On this target, a binder has to satisfy two different kinds of surface at once. One is a β-strand whose backbone can pair with a strand-like stretch of the partner. The other is a neighbouring helix that sets greasy isoleucines beside acidic side chains. Nonpolar groups are needed for the first of these helix features and positive charge or hydrogen bonding for the second, and both must be supplied without disturbing the pairing along the strand. The target was an anti-sigma factor antagonist from Spirochaetota, a member of a family that helps control transcription by binding anti-sigma factors. All structures and binding effects described here were computed, and none was measured.

Target sequence: MDIIEAIDRFFKNNSTMRVVALEDARGLVLALAGSLDLECSAALQNLLLWIIEQQNGKLRLIVDLKQVNYISSTGVGALTIALTTAIKRDKRFLLRNLQPKVRAVFQLLGLMNFFEEAGLND

The binder was a nanobody, numbered sequentially along the chain shown.

Starting nanobody: QVQLQESGGGLVQAGGSLRLSCAASGSLRFINDVGWYRQAPGKQRELVAHSDSGGNTDYADSVKGRFTISRDNAKNTVYLQMNSLKPEDTAVYYCNAELRRNPRIAVQYWGQGTQVTVSS

Predicted complex (target, then binder):
Amino acid sequence: MDIIEAIDRFFKNNSTMRVVALEDARGLVLALAGSLDLECSAALQNLLLWIIEQQNGKLRLIVDLKQVNYISSTGVGALTIALTTAIKRDKRFLLRNLQPKVRAVFQLLGLMNFFEEAGLND
Amino acid sequence: QVQLQESGGGLVQAGGSLRLSCAASGSLRFINDVGWYRQAPGKQRELVAHSDSGGNTDYADSVKGRFTISRDNAKNTVYLQMNSLKPEDTAVYYCNAELRRNPRIAVQYWGQGTQVTVSS
């Protein structure tokens, strides 16, 4: 199962979330657009865990939230589980482009400082 | 999975020509869009040329009439013919390919880039 098939399978019932994977020699970026509600958060968790568990040697995963305008506490939870799983597998997991109101949810939950944020060179 | 590798860059005098190639390790048959981007020192990466699956092309205004994108699916290669080169065209050029599953889901593949330097 390749990445585009995996995205399609995990998000098949989530008609509002757009997911673009950007792949190059450094690793994978998932660019998300829409709302990380309860249902999309479950799909995202499953996709991220599948990606992290692959044996292909990808060492860096970035989740780009530039076009994510809402995140539930379940959504922050999904990203946190992905972070801890990535650490266990010796893989870097980073966030990028958090909108102010999305960042506020991470801060309210006390979880923002656990995440590394990607810079221009990531 | 598709991996892209650019080649054909180098040093060229103003007014000269170069042809960039982008070889794909997988099939381009199902790729919807291909494109070339460039990034000059101190600037953001910008689109140079784009081609959709129907053969429609689009170009940055600064390169219209001078650059031509083409795709050869049999050779799994995307080309950028660059004519009448100017020092302002100096940049790292990146090949891009996009496979879209549906309006919500896509994968973009990027190469490592090839340097083009145009001297006066």
């Amino acid at each position: 199962m390749d990445i585009i098939e995996a995205i399609d399978r995990f998000f098949k019932n989530n008609s509002t979330m757009r997911v673009v994977a950007l792949e190059d020699a450094r690793g994978l970026v998932l660019a998300l657009a829409g709302s990380l509600d309860l249902e999309c958060s479950a799909a995202l968790q499953n996709l991220l865990l599948w990606i992290i568990e692959q044996q292909n040697g990808k060492l860096r995963l970035i989740v780009d939230l530039k076009q994510v305008n809402y995140i539930s506490s379940t959504g922050v939870g999904a990203l946190t589980i992905a972070l801890t799983t990535a650490i266990k597998r010796d893989k870097r997991f980073l966030l990028r482009n958090l909108q102010p109101k999305v960042r506020a949810v991470f801060q309210l939950l006390g979880l923002m400082n656990f995440f590394e944020e990607a810079g221009l060179n990531d | 999975q598709v991996q892209l590798q650019e080649s054909g860059g180098g040093l060229v005098q103003a007014g000269g020509s170069l042809r960039l190639s982008c070889a794909a390790s997988g099939s381009l048959r199902f790729i919807n869009d291909v494109g070339w981007y460039r990034q000059a020192p101190g600037k953001q990466r910008e689109l140079v040329a784009h081609s959709d699956s129907g053969g429609n092309t689009d170009y940055a205004d600064s390169v219209k009439g001078r650059f031509t994108i083409s795709r050869d699916n049999a050779k799994n290669t995307v080309y950028l013919q660059m004519n009448s080169l100017k020092p302002e065209d100096t940049a790292v050029y990146y090949c891009n390919a996009e496979l879209r599953r549906n309006p919500r889901i896509a994968v973009q593949y990027w190469g490592q880039g090839t340097q083009v330097t145009v001297s006066s």

The third complementarity-determining region (CDR3) of this first reference carried the interface. The backbones of Arg104, Ala106, Gln108 and Trp110 paired with target strand residues Val19, Ala21 and Glu23, while Leu99, Arg101, Ile105 and Val107 lay against the target's first helix.

The first round combined Arg104 to Trp with Ile105 to Leu. Arg104 hydrogen-bonded through its side chain to the backbone of target Asn14, Ser15 and Met17, and Ile105 packed against Ile7 and Asp8. With both substitutions, predicted binding went down sharply, and the reference was kept. The model found no dependable placement for the altered loop, so contacts cannot explain the loss. Leucine is as greasy as isoleucine but branches differently, so shape may have mattered.

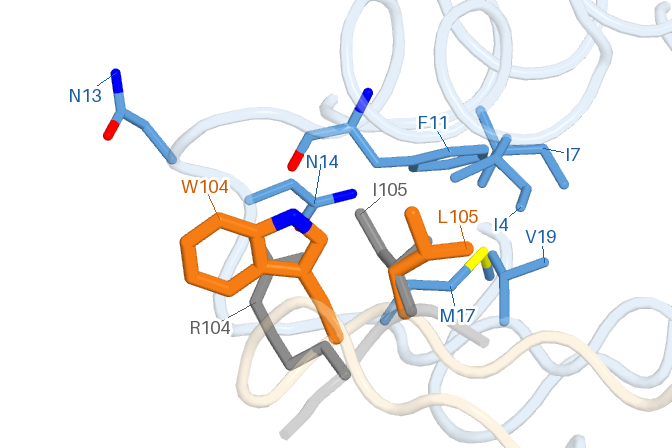
Arg104 to Trp and Ile105 to Leu near target Ile7, Asn14, Met17 and Val19, with the old side chains in gray, the new ones in orange and the target's residues in blue. Here and below, any dashes link polar atoms that lie close in one sampled model; the text counts only contacts that most of the models share.

The next round paired Arg101 to Ile with Gln108 to Trp. Arg101 lay over target Ile4 and Asp8; Gln108 covered Val20 and Leu22 while its backbone paired with Ala21 and Glu23. Bearing both substitutions, the binder was predicted to bind with unchanged strength, and the reference stayed. Ile101 kept both contacts, and Trp108 kept the backbone pairing and Leu22 but not Val20. New salt bridges from the binder's Arg29 to target Asp2 and Glu5 may have offset the loss of Arg101's charge.

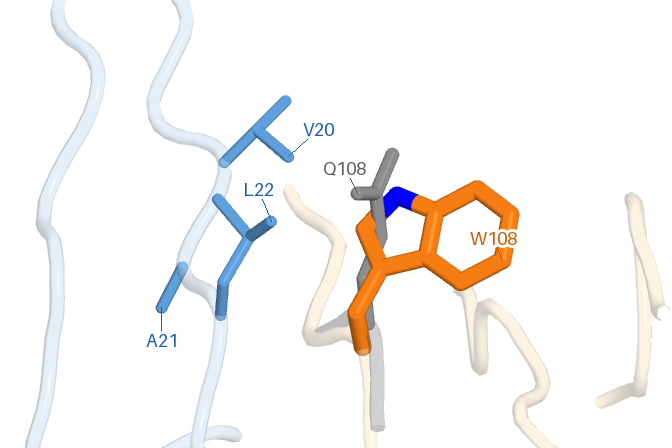
Gln108 to Trp beside target Val20, Ala21 and Leu22.

Ile105 to Ala and Ala106 to Val followed. Ile105 packed on target Ile7 and Asp8, whereas Ala106 touched Val20 and paired through its backbone with Val19 and Ala21. With these two changes in place, binding would probably have been badly compromised, and the reference was retained. No reliable pose emerged. Alanine offers much less nonpolar surface than isoleucine, which may have contributed, but the round could not separate that from the bulkier Val106.

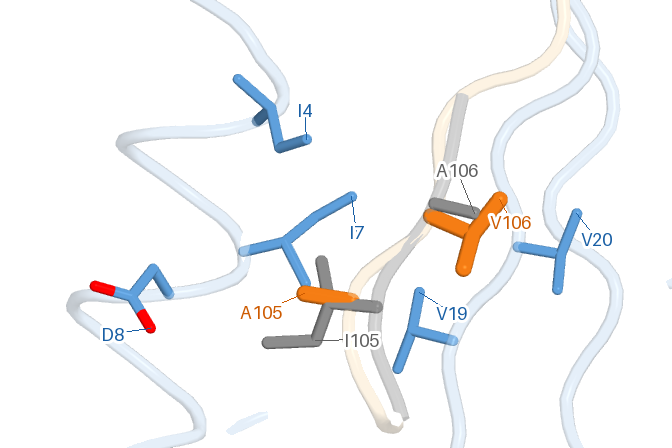
Ile105 to Ala and Ala106 to Val near target Ile4, Ile7, Asp8, Val19 and Val20.

Ile105 to Leu was then tried with Tyr109 to Ile. Ile105 still rested on target Ile7 and Asp8, and Tyr109 lay against Glu23. The complex with this variant was predicted to be far weaker than the reference, which was not replaced. Again the model could not place the loop with confidence. The loss of tyrosine's aromatic ring and hydroxyl is one possible cause, and the altered branching at 105 is another.

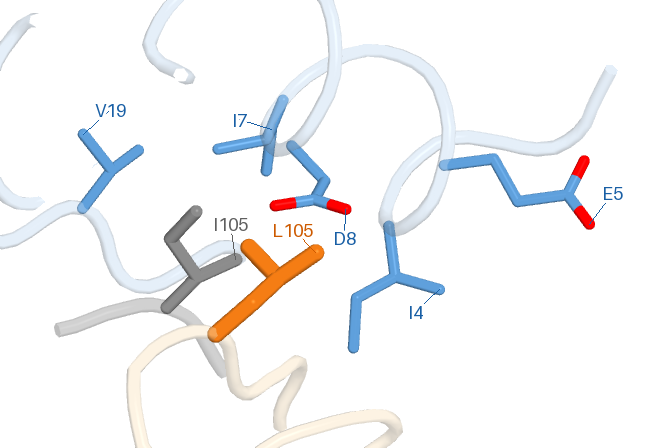
Ile105 to Leu, with the variant laid onto the earlier design's pose, near target Ile4, Ile7, Asp8 and Val19.

Another round joined Arg104 to Val with Gln108 to Arg. Arg104 held the backbone of target Asn14, Ser15 and Met17 through its side chain, and Gln108 covered Val20 and Leu22. For this pair the predicted verdict was a large impairment, and the reference remained. No trustworthy pose was available to show why. Placing a charge at 108, over nonpolar side chains, may have been costly, though the valine at 104 was not tested separately.

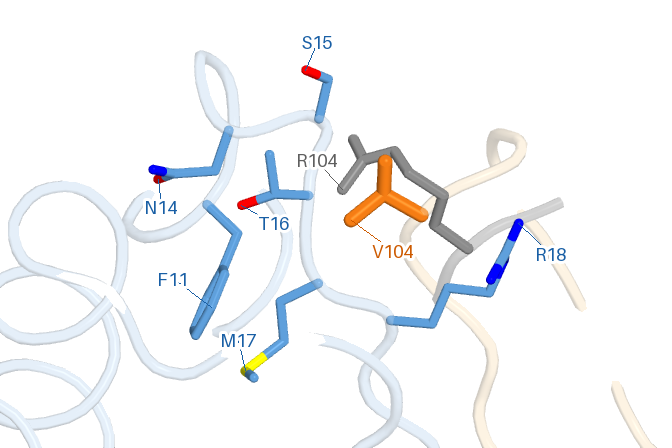
Arg104 to Val near target Asn14, Ser15, Met17 and Arg18.

Leu99 to Arg and Pro103 to Lys came next. Leu99 packed on target Ile4, and Pro103 only grazed Arg18. From what the model said, the pair likely enhanced binding, and this variant became the reference. Arg99 stayed against Ile4 and added a salt bridge with Asp2, a plausible source of the gain. Lys103 still only brushed Arg18, and its own share was not isolated.

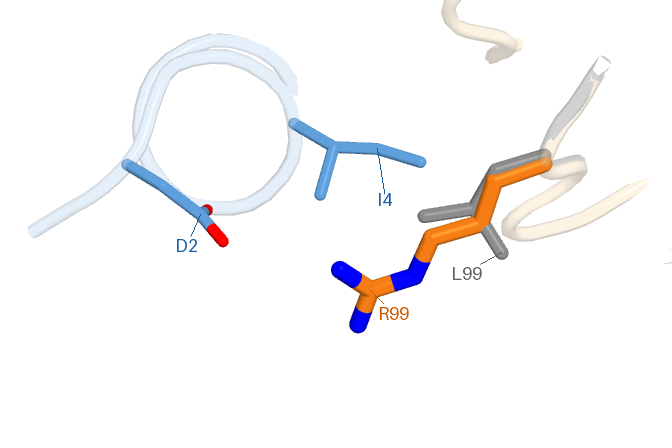
Leu99 to Arg near target Asp2 and Ile4.

From the new reference, Arg99 to His was combined with Tyr109 to Phe. Arg99 bridged target Asp2 and lay on Ile4, while Tyr109 packed on Glu23. Predicted binding went down, and the reference was kept. His99 barely reached Ile4 and had no salt bridge, whereas Phe109 still covered Glu23. The lost charge pairing at 99 probably contributed, although removal of the tyrosine hydroxyl could not be excluded.

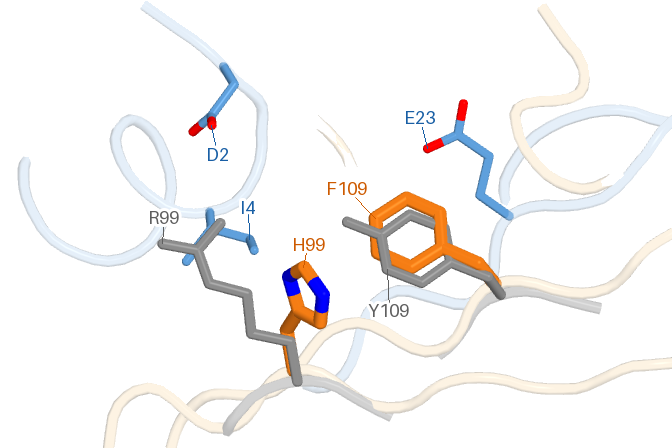
Arg99 to His and Tyr109 to Phe near target Asp2, Ile4 and Glu23.

Arg101 to Lys and Ile105 to Thr were examined together. Arg101 now bridged target Asp8 as well as packing on it and on Ile4; Ile105 touched Ile7 and Asp8. Bearing both, the binder was predicted to bind less strongly, so the reference did not change. Lys101 kept its packing but not the salt bridge, and Thr105 kept only Ile7. Asn102 gained a hydrogen bond to Asp8, while Arg104 lost one to the Met17 backbone. Threonine's smaller, more polar side chain may have suited the isoleucine less well.

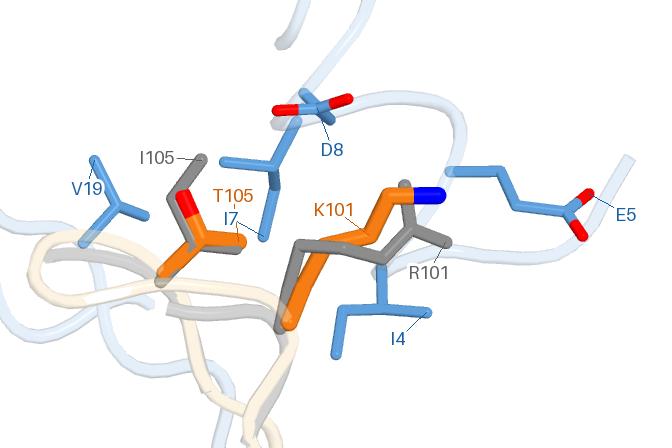
Arg101 to Lys and Ile105 to Thr near target Ile4, Ile7, Asp8 and Val19.

Arg104 to Gly was paired with Ile105 to His. In the reference, Arg104 hydrogen-bonded to the backbone of target Met17, packed on Arg18 and paired through its own backbone with Val19; Ile105 touched Ile7 and Asp8. If both changes were made, predicted binding would probably be untouched, and the reference stayed. Gly104 retained only glancing contacts. His105, however, packed on Ile7, Phe11, Arg18 and Val19 and hydrogen-bonded to the Val19 backbone, which may have compensated.

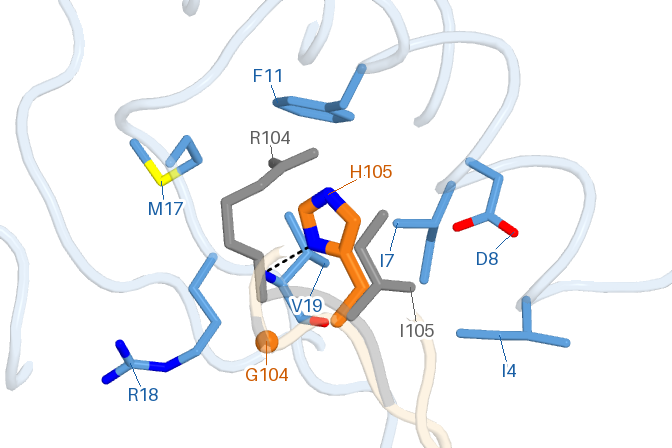
Arg104 to Gly and Ile105 to His near target Ile7, Phe11, Arg18 and Val19.

Next came Arg101 to Gly with Ala106 to Tyr. Arg101 provided the salt bridge to target Asp8 and packing on Ile4, and Ala106 paired with Val19 and Ala21 while touching Val20. The variant's complex was predicted to be much weaker than the reference, which was retained. Tyr106 preserved all of alanine's contacts, but Gly101 merely grazed Ile4. Losing both charge and side-chain surface at 101 is a likely contributor.

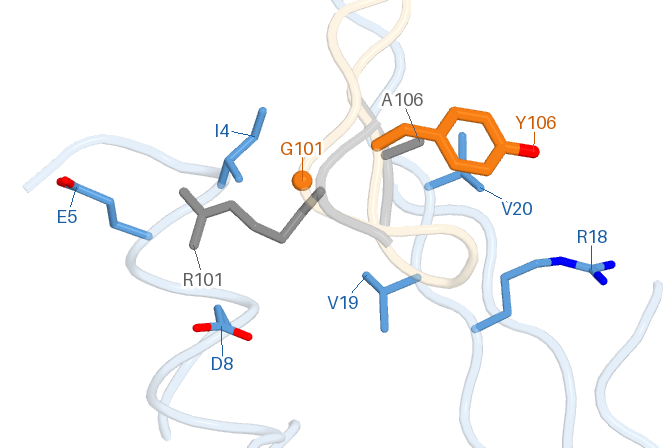
Arg101 to Gly and Ala106 to Tyr near target Ile4, Asp8, Val19 and Val20.

Arg101 to Lys returned, this time with Tyr109 to Trp. Arg101 bridged target Asp8 and packed on Ile4, and Tyr109 lay on Glu23. The predicted verdict was no change, and the reference was kept. Lys101 preserved the packing and the salt bridge, as its like charge would allow, while Trp109 stayed on Glu23 and gained a hydrogen bond to it.

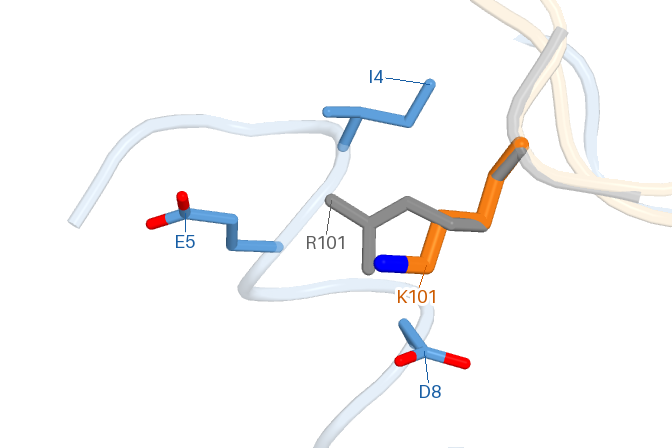
Arg101 to Lys near target Ile4, Glu5 and Asp8.

Arg99 to Gly and Gln108 to Leu were then combined. Arg99 bridged target Asp2 and packed on Ile4; Gln108 covered Val20 and Leu22. From what the model said, the pair likely diminished binding by a large margin, and the reference held. No pose could be relied on. Glycine removes both the charge and the side chain at 99, a plausible cost, but the effect of Leu108 remained unresolved.

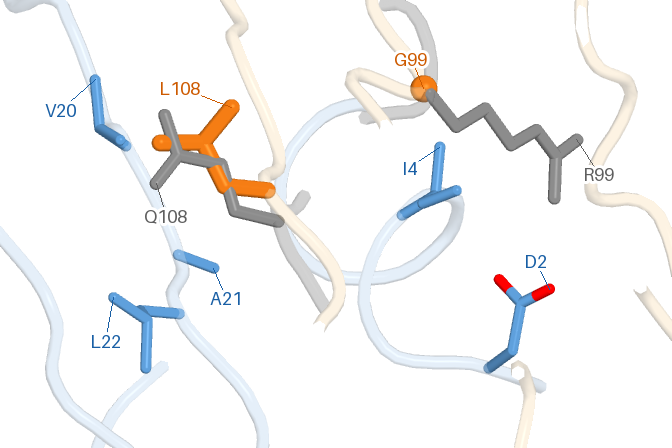
Arg99 to Gly and Gln108 to Leu near target Asp2, Ile4, Val20 and Leu22.

A further round set Arg101 to Tyr alongside Ile105 to Leu. Arg101 joined target Asp8 by a salt bridge, and Ile105 packed on Ile7 and Asp8. Predicted binding fell steeply, leaving the reference in place. The loop again had no credible placement. Tyrosine cannot supply arginine's positive charge, but Leu105 was also present, so the cause stayed open.

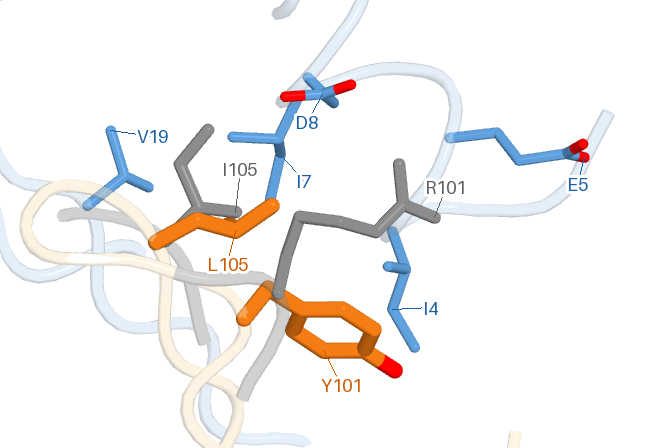
Arg101 to Tyr and Ile105 to Leu near target Ile4, Ile7, Asp8 and Val19.

Asn32 to Asp, in CDR1, was joined with Gln108 to Phe. Asn32 had no steady contact with the target, whereas Gln108 covered Val20 and Leu22 and paired with Ala21 and Glu23. Bearing both, the binder was predicted to bind more strongly, and it became the reference. Phe108 kept the pairing and Val20, where its nonpolar ring may have suited the surface, but lost Leu22. Asp32 still touched nothing. Elsewhere, Val2 reached Ala25, Gln3 hydrogen-bonded to Glu23 and Ser27 to Asp2, while Arg99 lost its contacts with Asp2 and Ile4.

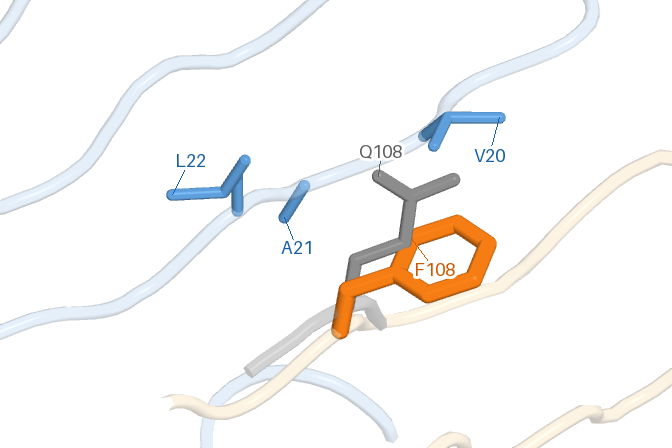
Gln108 to Phe beside target Val20, Ala21 and Leu22.

Ile105 to Leu was next tested with Ala106 to Trp. Ile105 packed on target Ile7 and Asp8, and Ala106 paired through its backbone with Val19 and Ala21. With both made, binding would probably be badly compromised, and the reference was kept. Yet Leu105 touched Ile4, Ile7, Asp8 and Val19, and Trp106 kept the pairing. The contacts therefore do not explain the predicted loss.

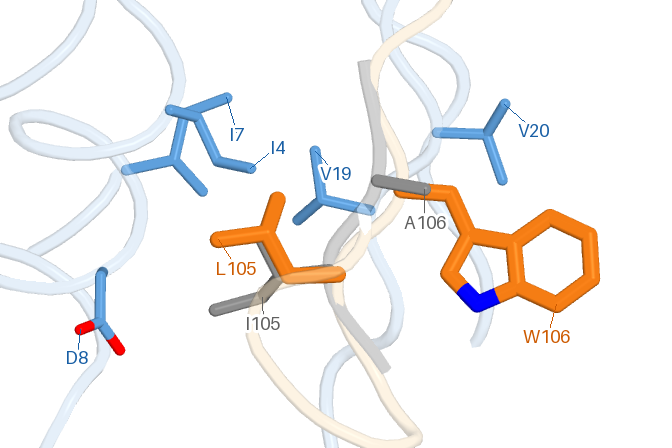
Ile105 to Leu and Ala106 to Trp near target Ile4, Ile7, Asp8, Val19 and Val20.

Gly54 to Arg and Asn56 to Ile, both in CDR2, followed. Neither original residue had steady contact with the target. The variant was predicted to bind as tightly as the reference, which was not replaced. Arg54 and Ile56 also remained out of contact, consistent with positions away from the interface.

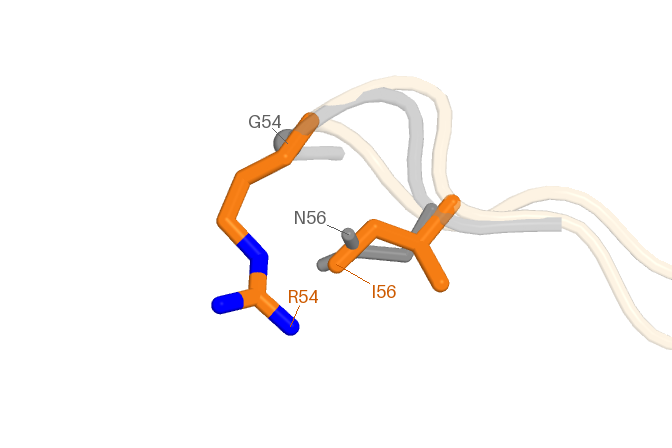
Gly54 to Arg and Asn56 to Ile in CDR2, with no target residue close enough to be drawn.

Arg100 to Leu was combined with Arg101 to Gly. Arg100 only grazed target Ile4, while Arg101 bridged Asp8 and packed on it and Ile4. The predicted verdict was impairment, and the reference stood. Leu100 still skimmed Ile4, but Gly101 lost the salt bridge and most of the packing. Asn102 gained a hydrogen bond to Asp8 and Arg99 regained Ile4, evidently without making up the loss.

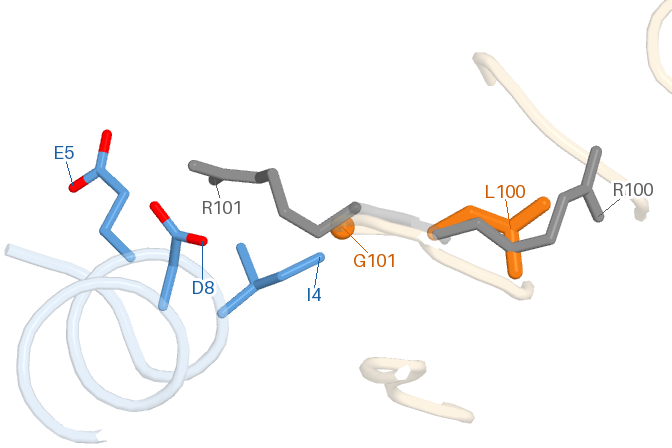
Arg100 to Leu and Arg101 to Gly near target Ile4, Glu5 and Asp8.

The best design overall was thus the variant carrying Asn32 to Asp, Leu99 to Arg, Pro103 to Lys and Gln108 to Phe. It was predicted to bind far better than the starting nanobody, with moderate confidence in its modelled interface.

Final nanobody: QVQLQESGGGLVQAGGSLRLSCAASGSLRFIDDVGWYRQAPGKQRELVAHSDSGGNTDYADSVKGRFTISRDNAKNTVYLQMNSLKPEDTAVYYCNAERRRNKRIAVFYWGQGTQVTVSS

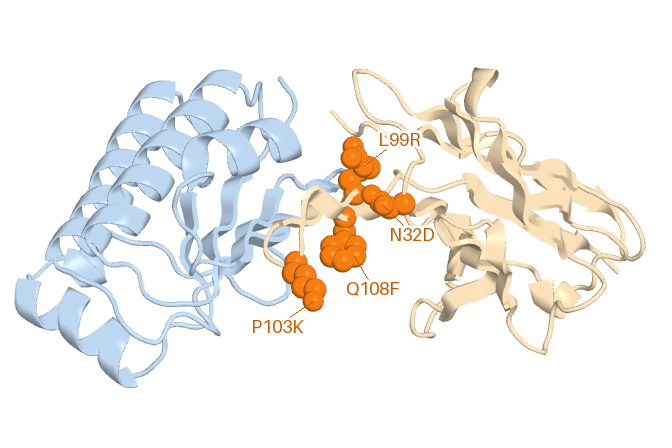
The whole final complex, with the target in pale blue, the binder in pale orange and the side chains that differ from the start as orange spheres.

Taken together, the predictions favor a binder whose CDR3 backbone pairs with target Val19, Ala21 and Glu23 while its side chains grip the first helix. At binder position 101, a long, positively charged side chain suits Ile4 and Asp8. Lysine could stand in for arginine, and isoleucine was tolerated in one combination, but both pairs containing glycine were predicted to be worse. At 105, isoleucine is the safest choice. Every pair containing leucine was strongly disfavored, though leucine was never tested alone, and histidine held even only alongside Gly104. Position 106 is best left as alanine, since valine, tyrosine and tryptophan all appeared in much weaker variants, again always with a partner.

At 108, an aromatic side chain over Val20 or Leu22 looks suitable: phenylalanine was part of a gain and tryptophan of an even result, while the pairs with arginine or leucine fared badly. Position 109 appears to favor tyrosine or tryptophan against Glu23. Arginine at 99 accompanied a gain, and its replacements accompanied losses, but its contact with Asp2 was absent from the final model, so its role is less certain. Arg104 makes many contacts, yet the even result with glycine and His105 warns against calling it indispensable. Above all, the predictions advise against stripping charge and bulk from 101 or crowding 106, and suggest little return from the CDR2 changes tried at 54 and 56.